The starting design was an antibody Fv that sat against the divalent-cation tolerance protein CutA of Limisphaera ngatamarikiensis, touching it with both chains. All structures were computed, and every verdict on binding is a prediction from the modeled interface, not a measurement.

Target sequence: MQRTRDVVVVLITAPDLETARKLARGALEARLVACVNLVPGVESHYWWEGRLEQGQEVLMICKTVRTQLTLLEGWIRREHPYQVPEFLVLPVQAGFEGYLDWVRAECVGAEGGIALGGSTGRA

Starting design, numbered sequentially along each chain: VH: QVQLQQSGAELVKPGASVKLSCKASGYSFLYLNMHWVKQRPGQGLEWIGEIYPKYGETNYNQIFEGKATLTVDKSSTTAYLQLSSLTSEDSAVYYCARSNRHSNSMAYWGQGTSVTVSS VL: DIVMTQSPSSLTVTAGEKVTMTCKSSQSLLSSKSTYSDLTWYQQIPGQPPKLLIYWASTRHSGVPDRFTGSGSGTDFTLTISSVQAEDLAVYYCQNNVTTPYTFGVGTKLELK

Here is the predicted structure of the unmutated complex.
């Protein structure tokens, strides 16, 4: 297990699975993230304008590195359908070294390579 | 609670300018678009434009370019609509309205400010 | 600019009746960012500012009664009130929210007999 200061998880919610898939593909193709897990069936409960509201959403769990965060946030603000999208950064304290190295490599991309969407992005 | 408190009625002369204010409270001002809408007496709604307060970025309906200027004061959480070169066609009620959290639709509206341009 | 055409211009109905009004856009309102159409409905009671009823063609804003239903997609949209009540006397506007300028329809006026 390797300690890390540069690998992070980003939590983003989307209104439906098709939108979540579109956001995930775009972020992966731009090399802003190495992996996105999509968790459908999320029931969101929240305060808005003094009312307790609820809705169904899809949770996106993104694995990336700190150096991509500014670009990823900018991209999400442009492409996300919400006016105020969820964008929460969670530091990764430690992980399996091989996985952490893979995350770092995929967020930089192979120089001169084109992203094809890894067959098992969670390698 | 969310409040959009608009400035009081204006009686102005043709050719003058006026600056209408919309004081926002009860929410995080910087991150929700503020829209402005015109309604002439007995008529429908016209979208003037929008401003994103954090960066002051604006989009205008082209028929109001040169007529309307949208600004904000972040420290006082106040949005402004300035109307220039006033004519009788500018006599209307002007609304500020804040976007929704999910949609850019206008979820919260001020009470409106009446502008009367009299010769 | 996207032209928003509402019909009919007015409706006179008896309380408890179902009413339907339409909104047609000159171009598709399908969002490029999601799966929904970015069409908004507002209610304006005389002497009051407009109130948000429906966004994304069919999503009720918080606190809007169940009797209000938005439907349609692309260019053709409908607002339905399943059982009209006295407080529903208003002008109803649709709005394009997909691209600037965010144009409104001219409104449909709902009156009771």
């Amino acid at each position: 297990m390797q300690r890390t200061r540069d690998v992070v998880v980003v939590l983003i919610t989307a209104p439906d699975l098709e939108t979540a898939r579109k956001l995930a593909r775009g972020a992966l193709e731009a090399r802003l993230v190495a992996c996105v897990n999509l968790v459908p069936g999320v029931e969101s409960h929240y305060w808005w304008e003094g009312r307790l509201e609820q809705g169904q959403e899809v949770l996106m769990i993104c694995k990336t590195v700190r150096t991509q965060l500014t670009l990823l946030e900018g991209w999400i603000r442009r492409e996300h359908p919400y006016q105020v999208p969820e964008f929460l950064v969670l530091p990764v304290q430690a992980g399996f070294e091989g996985y952490l190295d893979w995350v770092r490599a995929e967020c930089v991309g192979a120089e001169g390579g084109i992203a094809l969407g890894g067959s098992t992005g969670r390698a | 609670q969310v409040q959009l408190q608009q400035s009081g009625a204006e009686l102005v002369k043709p050719g003058a300018s006026v600056k209408l204010s919309c004081k926002a409270s009860g929410y995080s001002f910087l991150y929700l678009n503020m829209h402005w809408v015109k309604q002439r007496p007995g008529q429908g709604l016209e979208w003037i434009g929008e401003i994103y307060p954090k960066y002051g970025e604006t989009n205008y309906n082209q028929i109001f370019e040169g007529k309307a200027t949208l600004t904000v004061d972040k420290s006082s959480t106040t949005a402004y609509l300035q109307l220039s070169s006033l004519t009788s066609e500018d006599s209307a009620v002007y609304y500020c309205a804040r976007s929704n959290r999910h949609s850019n639709s206008m979820a919260y509206w001020g009470q409106g400010t009446s502008v009367t341009v009299s010769s | 600019d996207i032209v928003m055409t509402q019909s009919p211009s007015s409706l006179t109905v008896t309380a408890g009746e179902k009413v339907t009004m339409t909104c047609k856009s000159s171009q598709s309102l399908l969002s490029s960012k999601s799966t929904y159409s970015d069409l908004t409905w507002y209610q304006q009671i005389p002497g009051q500012p407009p109130k948000l009823l429906i966004y994304w063609a069919s999503t009720r804003h918080s606190g809007v009664p169940d009797r209000f239903t938005g439907s349609g997609s692309g260019t053709d949209f409908t607002l339905t009130i399943s059982s009209v009540q006295a407080e529903d006397l208003a002008v109803y506007y649709c709005q394009n929210n997909v691209t600037t300028p965010y144009t409104f329809g001219v409104g449909t006026k709902l009156e009771l007999k």

At the center, heavy-chain R101 in CDR-H3 lay against target Y46, W48 and V84 and formed backbone-to-backbone hydrogen bonds with target Q83 and V84. Heavy-chain R98 made a salt bridge with target E49, while heavy-chain Y52 and Y55 rested on target R77. Light-chain CDR-L1 reached target D16, E18, T19, K22, R78 and P81, and CDR-L2 met target R51, E53 and Y82. Each mutant was compared with its parent, the best design up to that point.

The first mutant changed heavy-chain Y to M at position 31, N to D at 33 and H to D at 102, plus light-chain S to T at 34. Predicted binding was much weaker, and no reliable pose emerged. In the parent, heavy-chain N33 hydrogen-bonded to target Q83 and heavy-chain H102 lay on target Y82. Burying carboxylates there may have been costly.

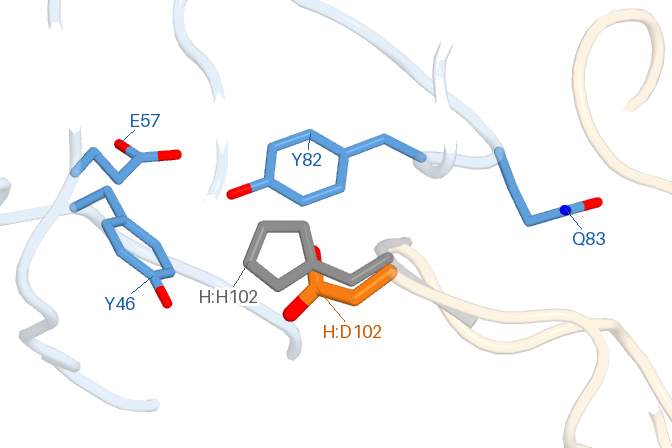
Heavy-chain H to D at position 102, overlaid on the parent's pose, with the old side chain gray, the new one orange and target Y46, E57, Y82 and Q83 blue. Throughout, dashed lines are the polar contacts of just the one model drawn; the text goes by what most predictions agree on, which may be fewer bonds.

The second mutant combined heavy-chain N to D at position 33, Y to L at 52 and Y to F at 55. It was a far poorer predicted binder and could not be placed with confidence. Both tyrosines had touched target R77, and aromatic rings suit arginine's flat, charged group, but the recurring aspartate was an equally plausible cause.

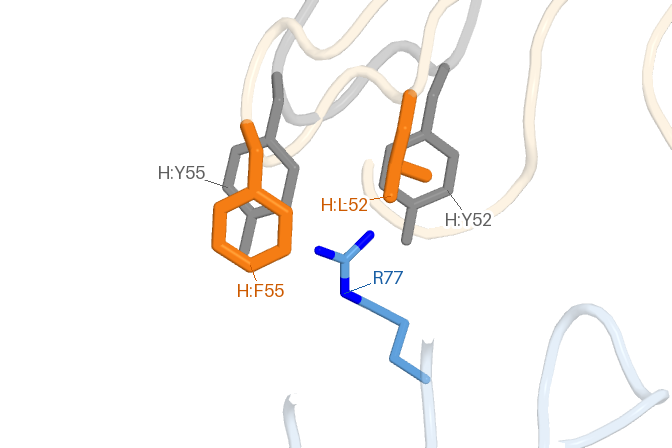
Heavy-chain Y to F at position 55 and Y to L at 52, beside target R77.

Next, heavy-chain Y to E at position 52 came with light-chain K to Y at 33 and S to N at 62. Predicted affinity fell sharply. The original residues had contacted target R77, R78, P81, R51 and E53, but without a trustworthy new pose the damage could not be located.

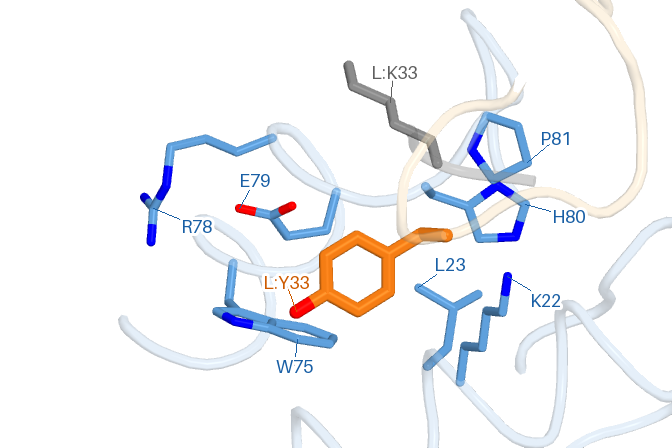
Light-chain K to Y at position 33, among target residues including K22, R78 and P81.

The fourth mutant carried heavy-chain Y to L at position 31, L to W at 32 and H to F at 102, with light-chain S to T at 34. Predicted binding was far weaker, with the pose uncertain. Tryptophan may have crowded the spot where heavy-chain L32 met target V84, though nothing isolated that mutation.

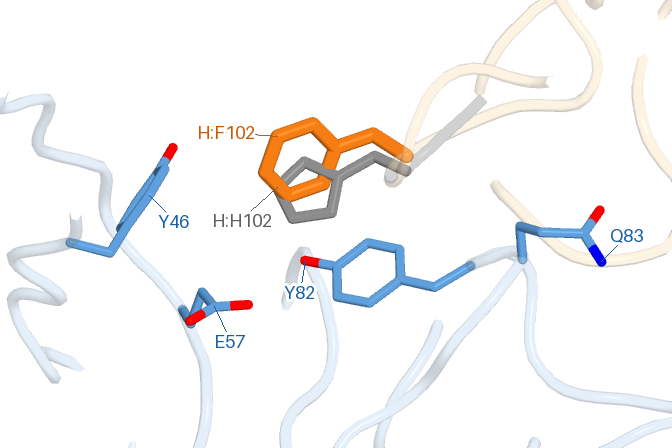
Heavy-chain H to F at position 102, near target Y46, E57, Y82 and Q83.

Heavy-chain Y to R at position 31 and S to N at 99, together with light-chain S to T at 32 and K to N at 33, gave a much poorer predicted binder. No dependable pose was found. Light-chain K33 had reached the backbone of target R78, which a shorter asparagine might not manage. The starting design remained the parent.

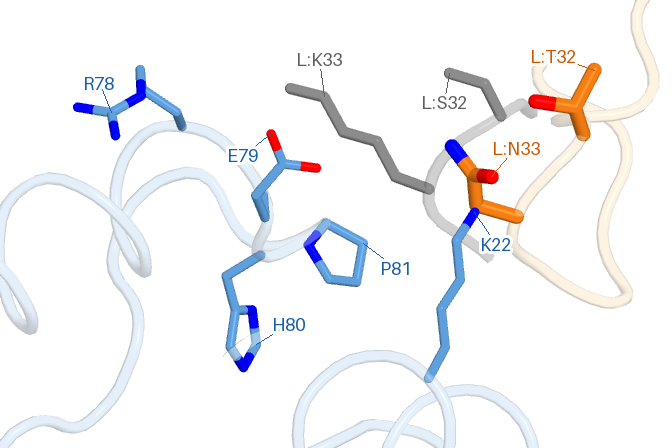
Light-chain K to N at position 33 and S to T at 32, overlaid on the parent's pose near target K22, R78 and P81.

The sixth mutant changed heavy-chain H to R at position 102 and Y to R at 108, and light-chain T to S at 35. Predicted affinity rose, and all three mutations were carried forward. Heavy-chain Y108 had only grazed target E49, whereas arginine formed a salt bridge with it, a plausible source of the gain. Heavy-chain R102 stayed on target Y82 but lacked the earlier backbone bond to Q83. Light-chain S35 preserved the contacts with target D16 and E18. Elsewhere, light-chain W56 gained contact with target P15, and light-chain S34 lost its bond to target T19.

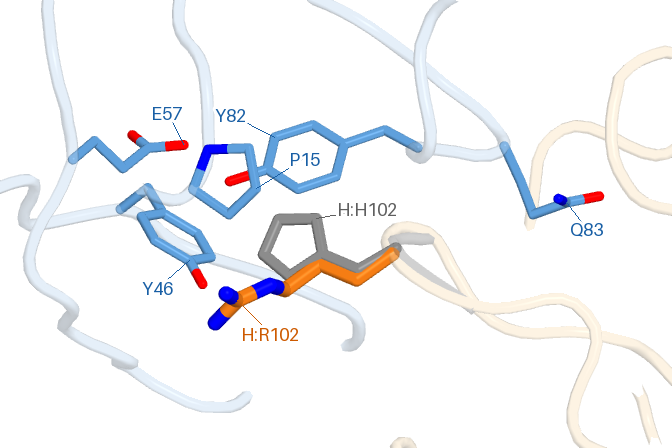
Heavy-chain H to R at position 102, with target P15, Y46, E57, Y82 and Q83.

On this parent, heavy-chain R to H at position 102 was combined with light-chain S to P at 35 and Y to F at 36. Predicted binding was weaker. Each light-chain mutation removed a hydroxyl and a hydrogen bond to target D16, suggesting that this carboxylate needed donors. Histidine still touched target Y82, but heavy-chain R101 lost a hydrogen bond to target Y46.

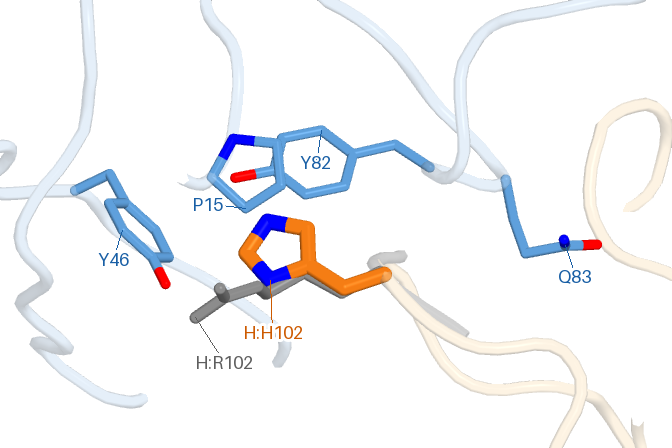
Heavy-chain R to H at position 102, with target P15, Y46, Y82 and Q83.

The eighth mutant brought heavy-chain L to G at position 32, N to L at 100 and N to P at 104, plus light-chain Y to K at 36. It was a far better predicted binder and became the parent. Lysine replaced tyrosine's hydrogen bond to target D16 with a salt bridge, giving that acid a complementary charge. Contacts around target W48 also shifted: it lost the packing of heavy-chain L32 and the hydrogen bond from N100, but gained packing from heavy-chain S28 and a bond from the backbone of S99. The salt bridge is an attractive explanation, although glycine and proline can also reshape loops, and no mutation was tested alone.

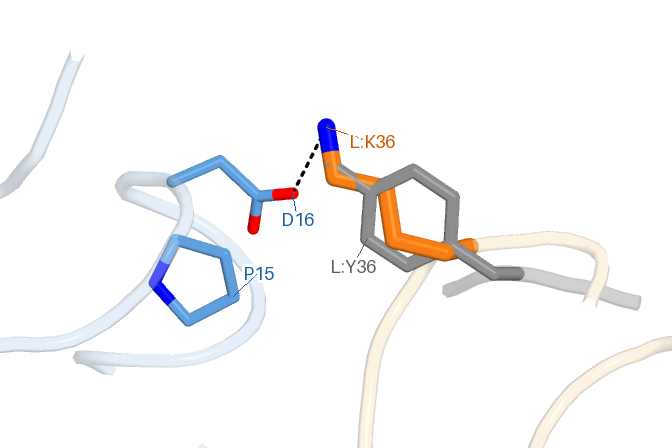
Light-chain Y to K at position 36, beside target P15 and D16.

Heavy-chain Y to F at position 27 and P to N at 104, with light-chain K to Q at 33, left predicted affinity essentially unchanged, and the parent was kept. Glutamine reproduced lysine's contacts with the target R78 backbone and P81, so charge seemed dispensable there. Asparagine added a hydrogen bond to target Q83, while light-chain S62 lost one to target E53. The result hinted that the proline was not essential to the preceding gain.

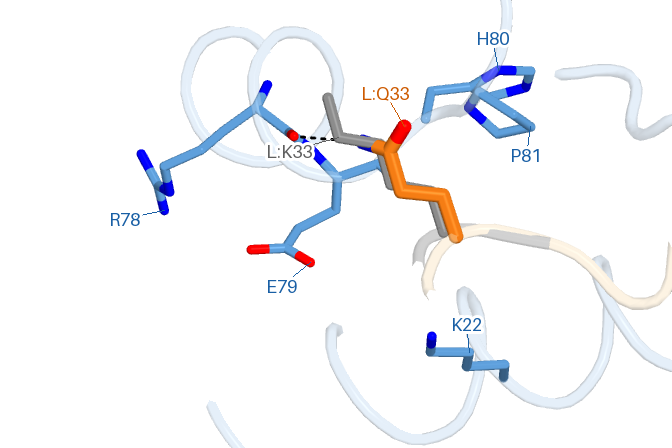
Light-chain K to Q at position 33, near target K22 and R78 through P81.

The tenth mutant altered heavy-chain R to Y at position 98, S to T at 99 and R to Q at 101. Predicted affinity fell steeply, and no convincing pose remained. One arginine had paired with target E49, and the other had stretched across target Y46, W48 and V84, so the mutant probably lost two central anchors at once.

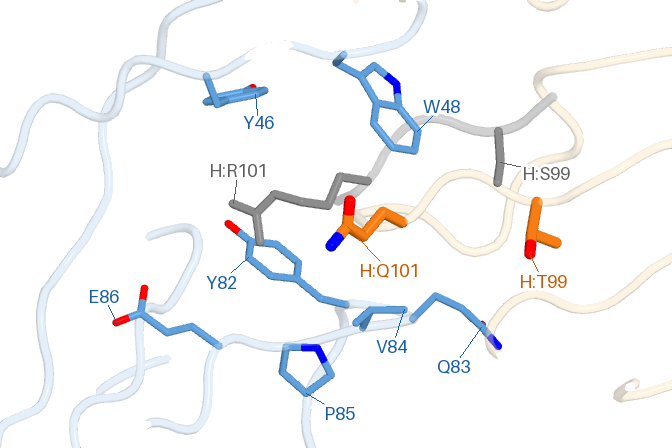
Heavy-chain R to Q at position 101 and S to T at 99, near target Y46, W48 and Y82 through E86.

Then came heavy-chain S to I at position 28 and R to K at 98, with light-chain S to I at 35. This was a poorer predicted binder. Lysine retained the salt bridge to target E49, which pointed toward the isoleucines. Heavy-chain I28 lost serine's contacts with target W48 and E49, and light-chain I35 put hydrocarbon against target D16 and E18 while giving up hydrogen bonds to D16 and T19. New bonds elsewhere, to target Q83 and R77, evidently did not compensate.

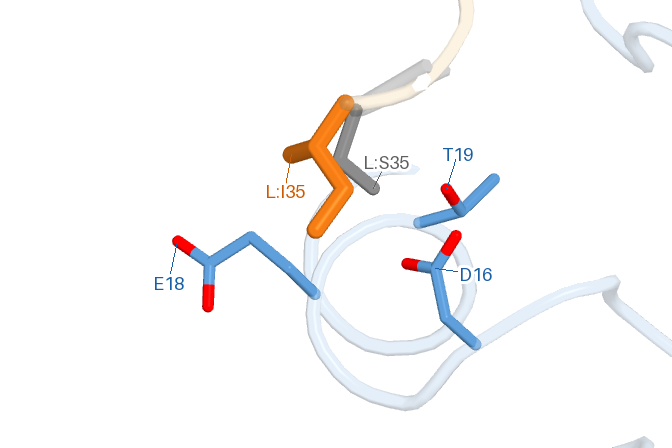
Light-chain S to I at position 35, beside target D16, E18 and T19.

In the twelfth mutant, heavy-chain R to F at position 102 accompanied light-chain S to T at 34 and H to A at 61. Predicted binding was much weaker. Phenylalanine still lay on target Y82 but could not supply arginine's hydrogen bonds to Y46 and Y82, and neighboring heavy-chain R101 lost its hold on target V84. Alanine also gave up histidine's contacts with target R51 and E53, so either chain could have contributed.

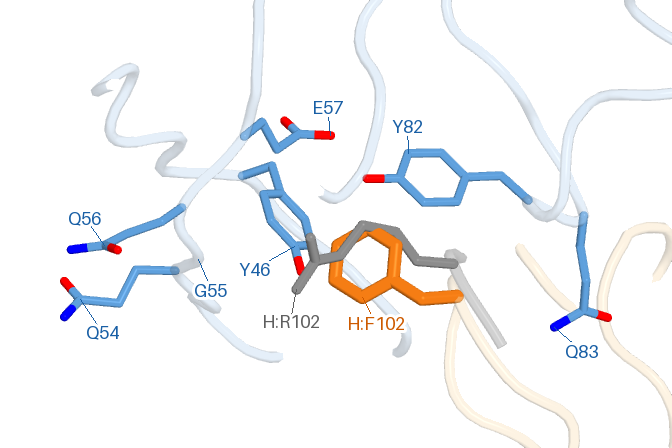
Heavy-chain R to F at position 102, among target residues including Y46, E57 and Y82.

Another mutant took heavy-chain R to H at position 102 and R to Y at 108, with light-chain S to P at 35. Predicted affinity fell a long way, leaving the pose unresolved. In the parent, these residues had hydrogen-bonded to target Y46 and Y82, the E49 backbone, and D16 and T19, respectively. Disturbing polar contacts at such separate sites may have been too much to absorb.

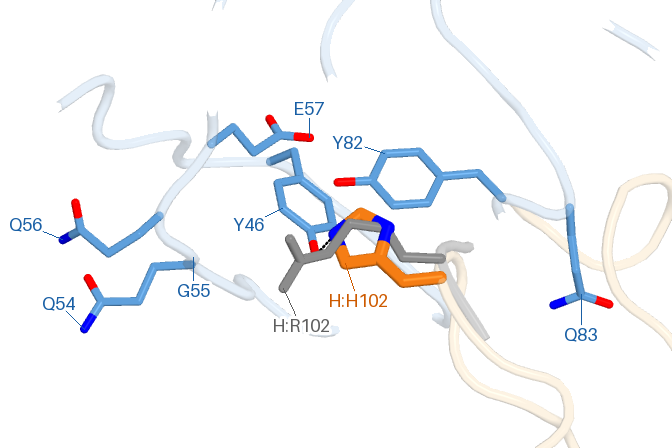
Heavy-chain R to H at position 102, near target Y46, Q54 through E57, Y82 and Q83.

With heavy-chain S to T at position 28 and N to S at 33, plus light-chain K to R at 33, predicted binding stayed about the same and the parent stood. Threonine kept the hydrogen bond to target E49, serine still bonded to target Q83, and arginine found the backbone of target H80 instead of R78. These conservative swaps appeared to do much the same jobs.

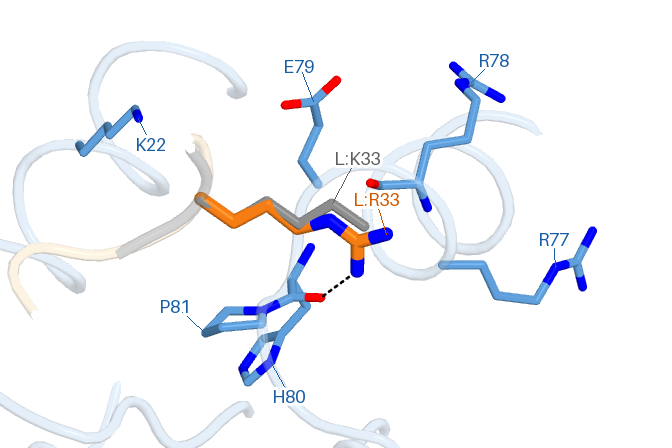
Light-chain K to R at position 33, near target K22 and R77 through P81.

The fifteenth mutant changed heavy-chain F to M at position 29, N to T at 33 and T to I at 58. Predicted binding was stronger, making this the new parent. The mutated residues' own contacts did not explain why: threonine kept a hydrogen bond to target Q83, and the other two had no consistent target contact before or after. The effect may have been indirect, since heavy-chain Y27 and Y55 gained packing on target E49 and R77, and heavy-chain Y52 bonded to the target Q83 backbone.

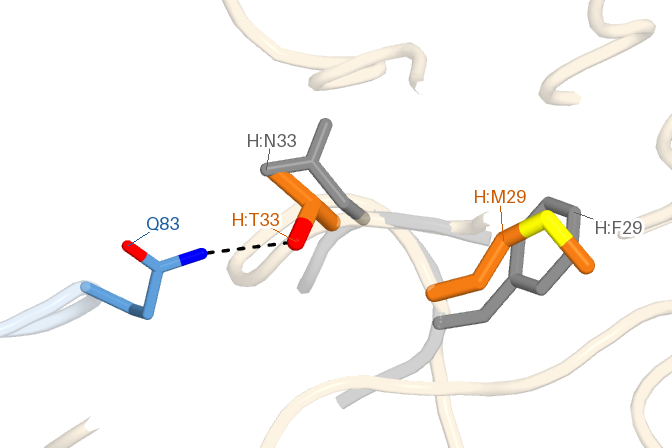
Heavy-chain N to T at position 33 and F to M at 29, with target Q83.

Heavy-chain S to N at position 99, L to S at 100 and R to H at 102 produced a far poorer predicted binder. Contacts at the first two positions changed little. Histidine stayed on target Y82 but lost arginine's hydrogen bond to target Y46 and salt bridge to target E57, probably because it is shorter and mostly neutral. Bonds from other heavy-chain loops to target Q83 and R77 disappeared too.

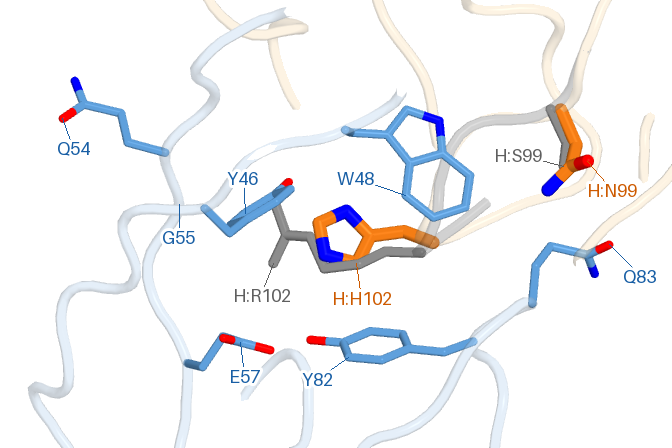
Heavy-chain R to H at position 102 and S to N at 99, with target residues including Y46, W48, E57 and Y82.

The seventeenth mutant carried heavy-chain Y to R at position 27, E to Q at 57 and R to S at 101, plus light-chain S to Y at 62. Predicted affinity fell greatly. Heavy-chain S101 kept the backbone pairing with target Q83 and V84 but lost the packing on target Y46 and the salt bridge to target E57, suggesting that arginine's side chain mattered. Separately, the binder's own E57 had paired with target R77, and glutamine did not. Heavy-chain R27 lost contact with target E49, and light-chain Y62 traded a hydrogen bond to target E53 for packing.

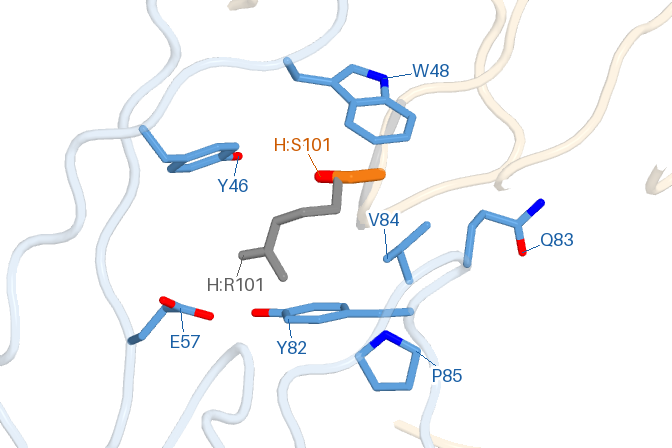
Heavy-chain R to S at position 101, near target Y46, W48, E57 and Y82 through P85.

The best design overall was the fifteenth mutant, a far better predicted binder than the start, with a confidently modeled interface. It had accumulated heavy-chain M29, G32, T33, I58, L100, R102, P104 and R108, and light-chain S35 and K36.

Final design: VH: QVQLQQSGAELVKPGASVKLSCKASGYSMLYGTMHWVKQRPGQGLEWIGEIYPKYGEINYNQIFEGKATLTVDKSSTTAYLQLSSLTSEDSAVYYCARSLRRSPSMARWGQGTSVTVSS VL: DIVMTQSPSSLTVTAGEKVTMTCKSSQSLLSSKSSKSDLTWYQQIPGQPPKLLIYWASTRHSGVPDRFTGSGSGTDFTLTISSVQAEDLAVYYCQNNVTTPYTFGVGTKLELK

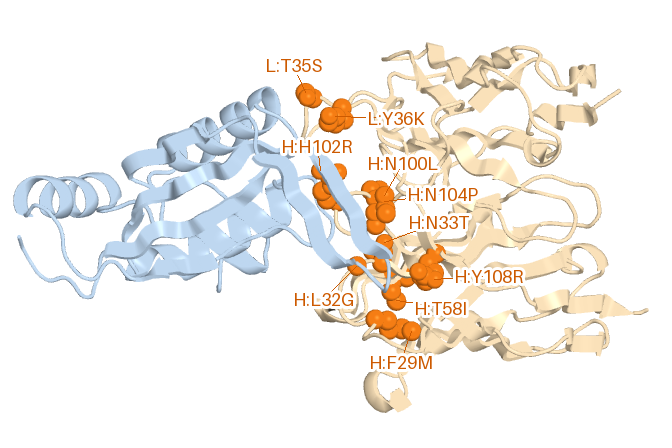
The whole final complex, with the target pale blue, the binder pale orange and side chains that differ from the start as orange spheres.

Because mutations always came in groups, the lessons for single positions are inferences. The predictions favor long, positive side chains facing the target's acids. Arginines at heavy-chain 101 and 102 carry the center, reaching target E57 while lying against Y46, W48, Y82 and V84. Heavy-chain R98 and R108 serve target E49, and light-chain K36 pairs with target D16. Target R77 calls for the opposite charge, supplied by heavy-chain E57 with Y55 alongside.

The predictions also favor small, neutral hydrogen-bonding residues at heavy-chain 33 and light-chain 35, a long polar residue at light-chain 33, and polar partners for target E53 at light-chain 61 and 62. They disfavor replacing the central arginines with shorter or aromatic residues, placing aspartate beside target Q83, and exchanging the hydrogen-bond donors around target D16 for nonpolar side chains.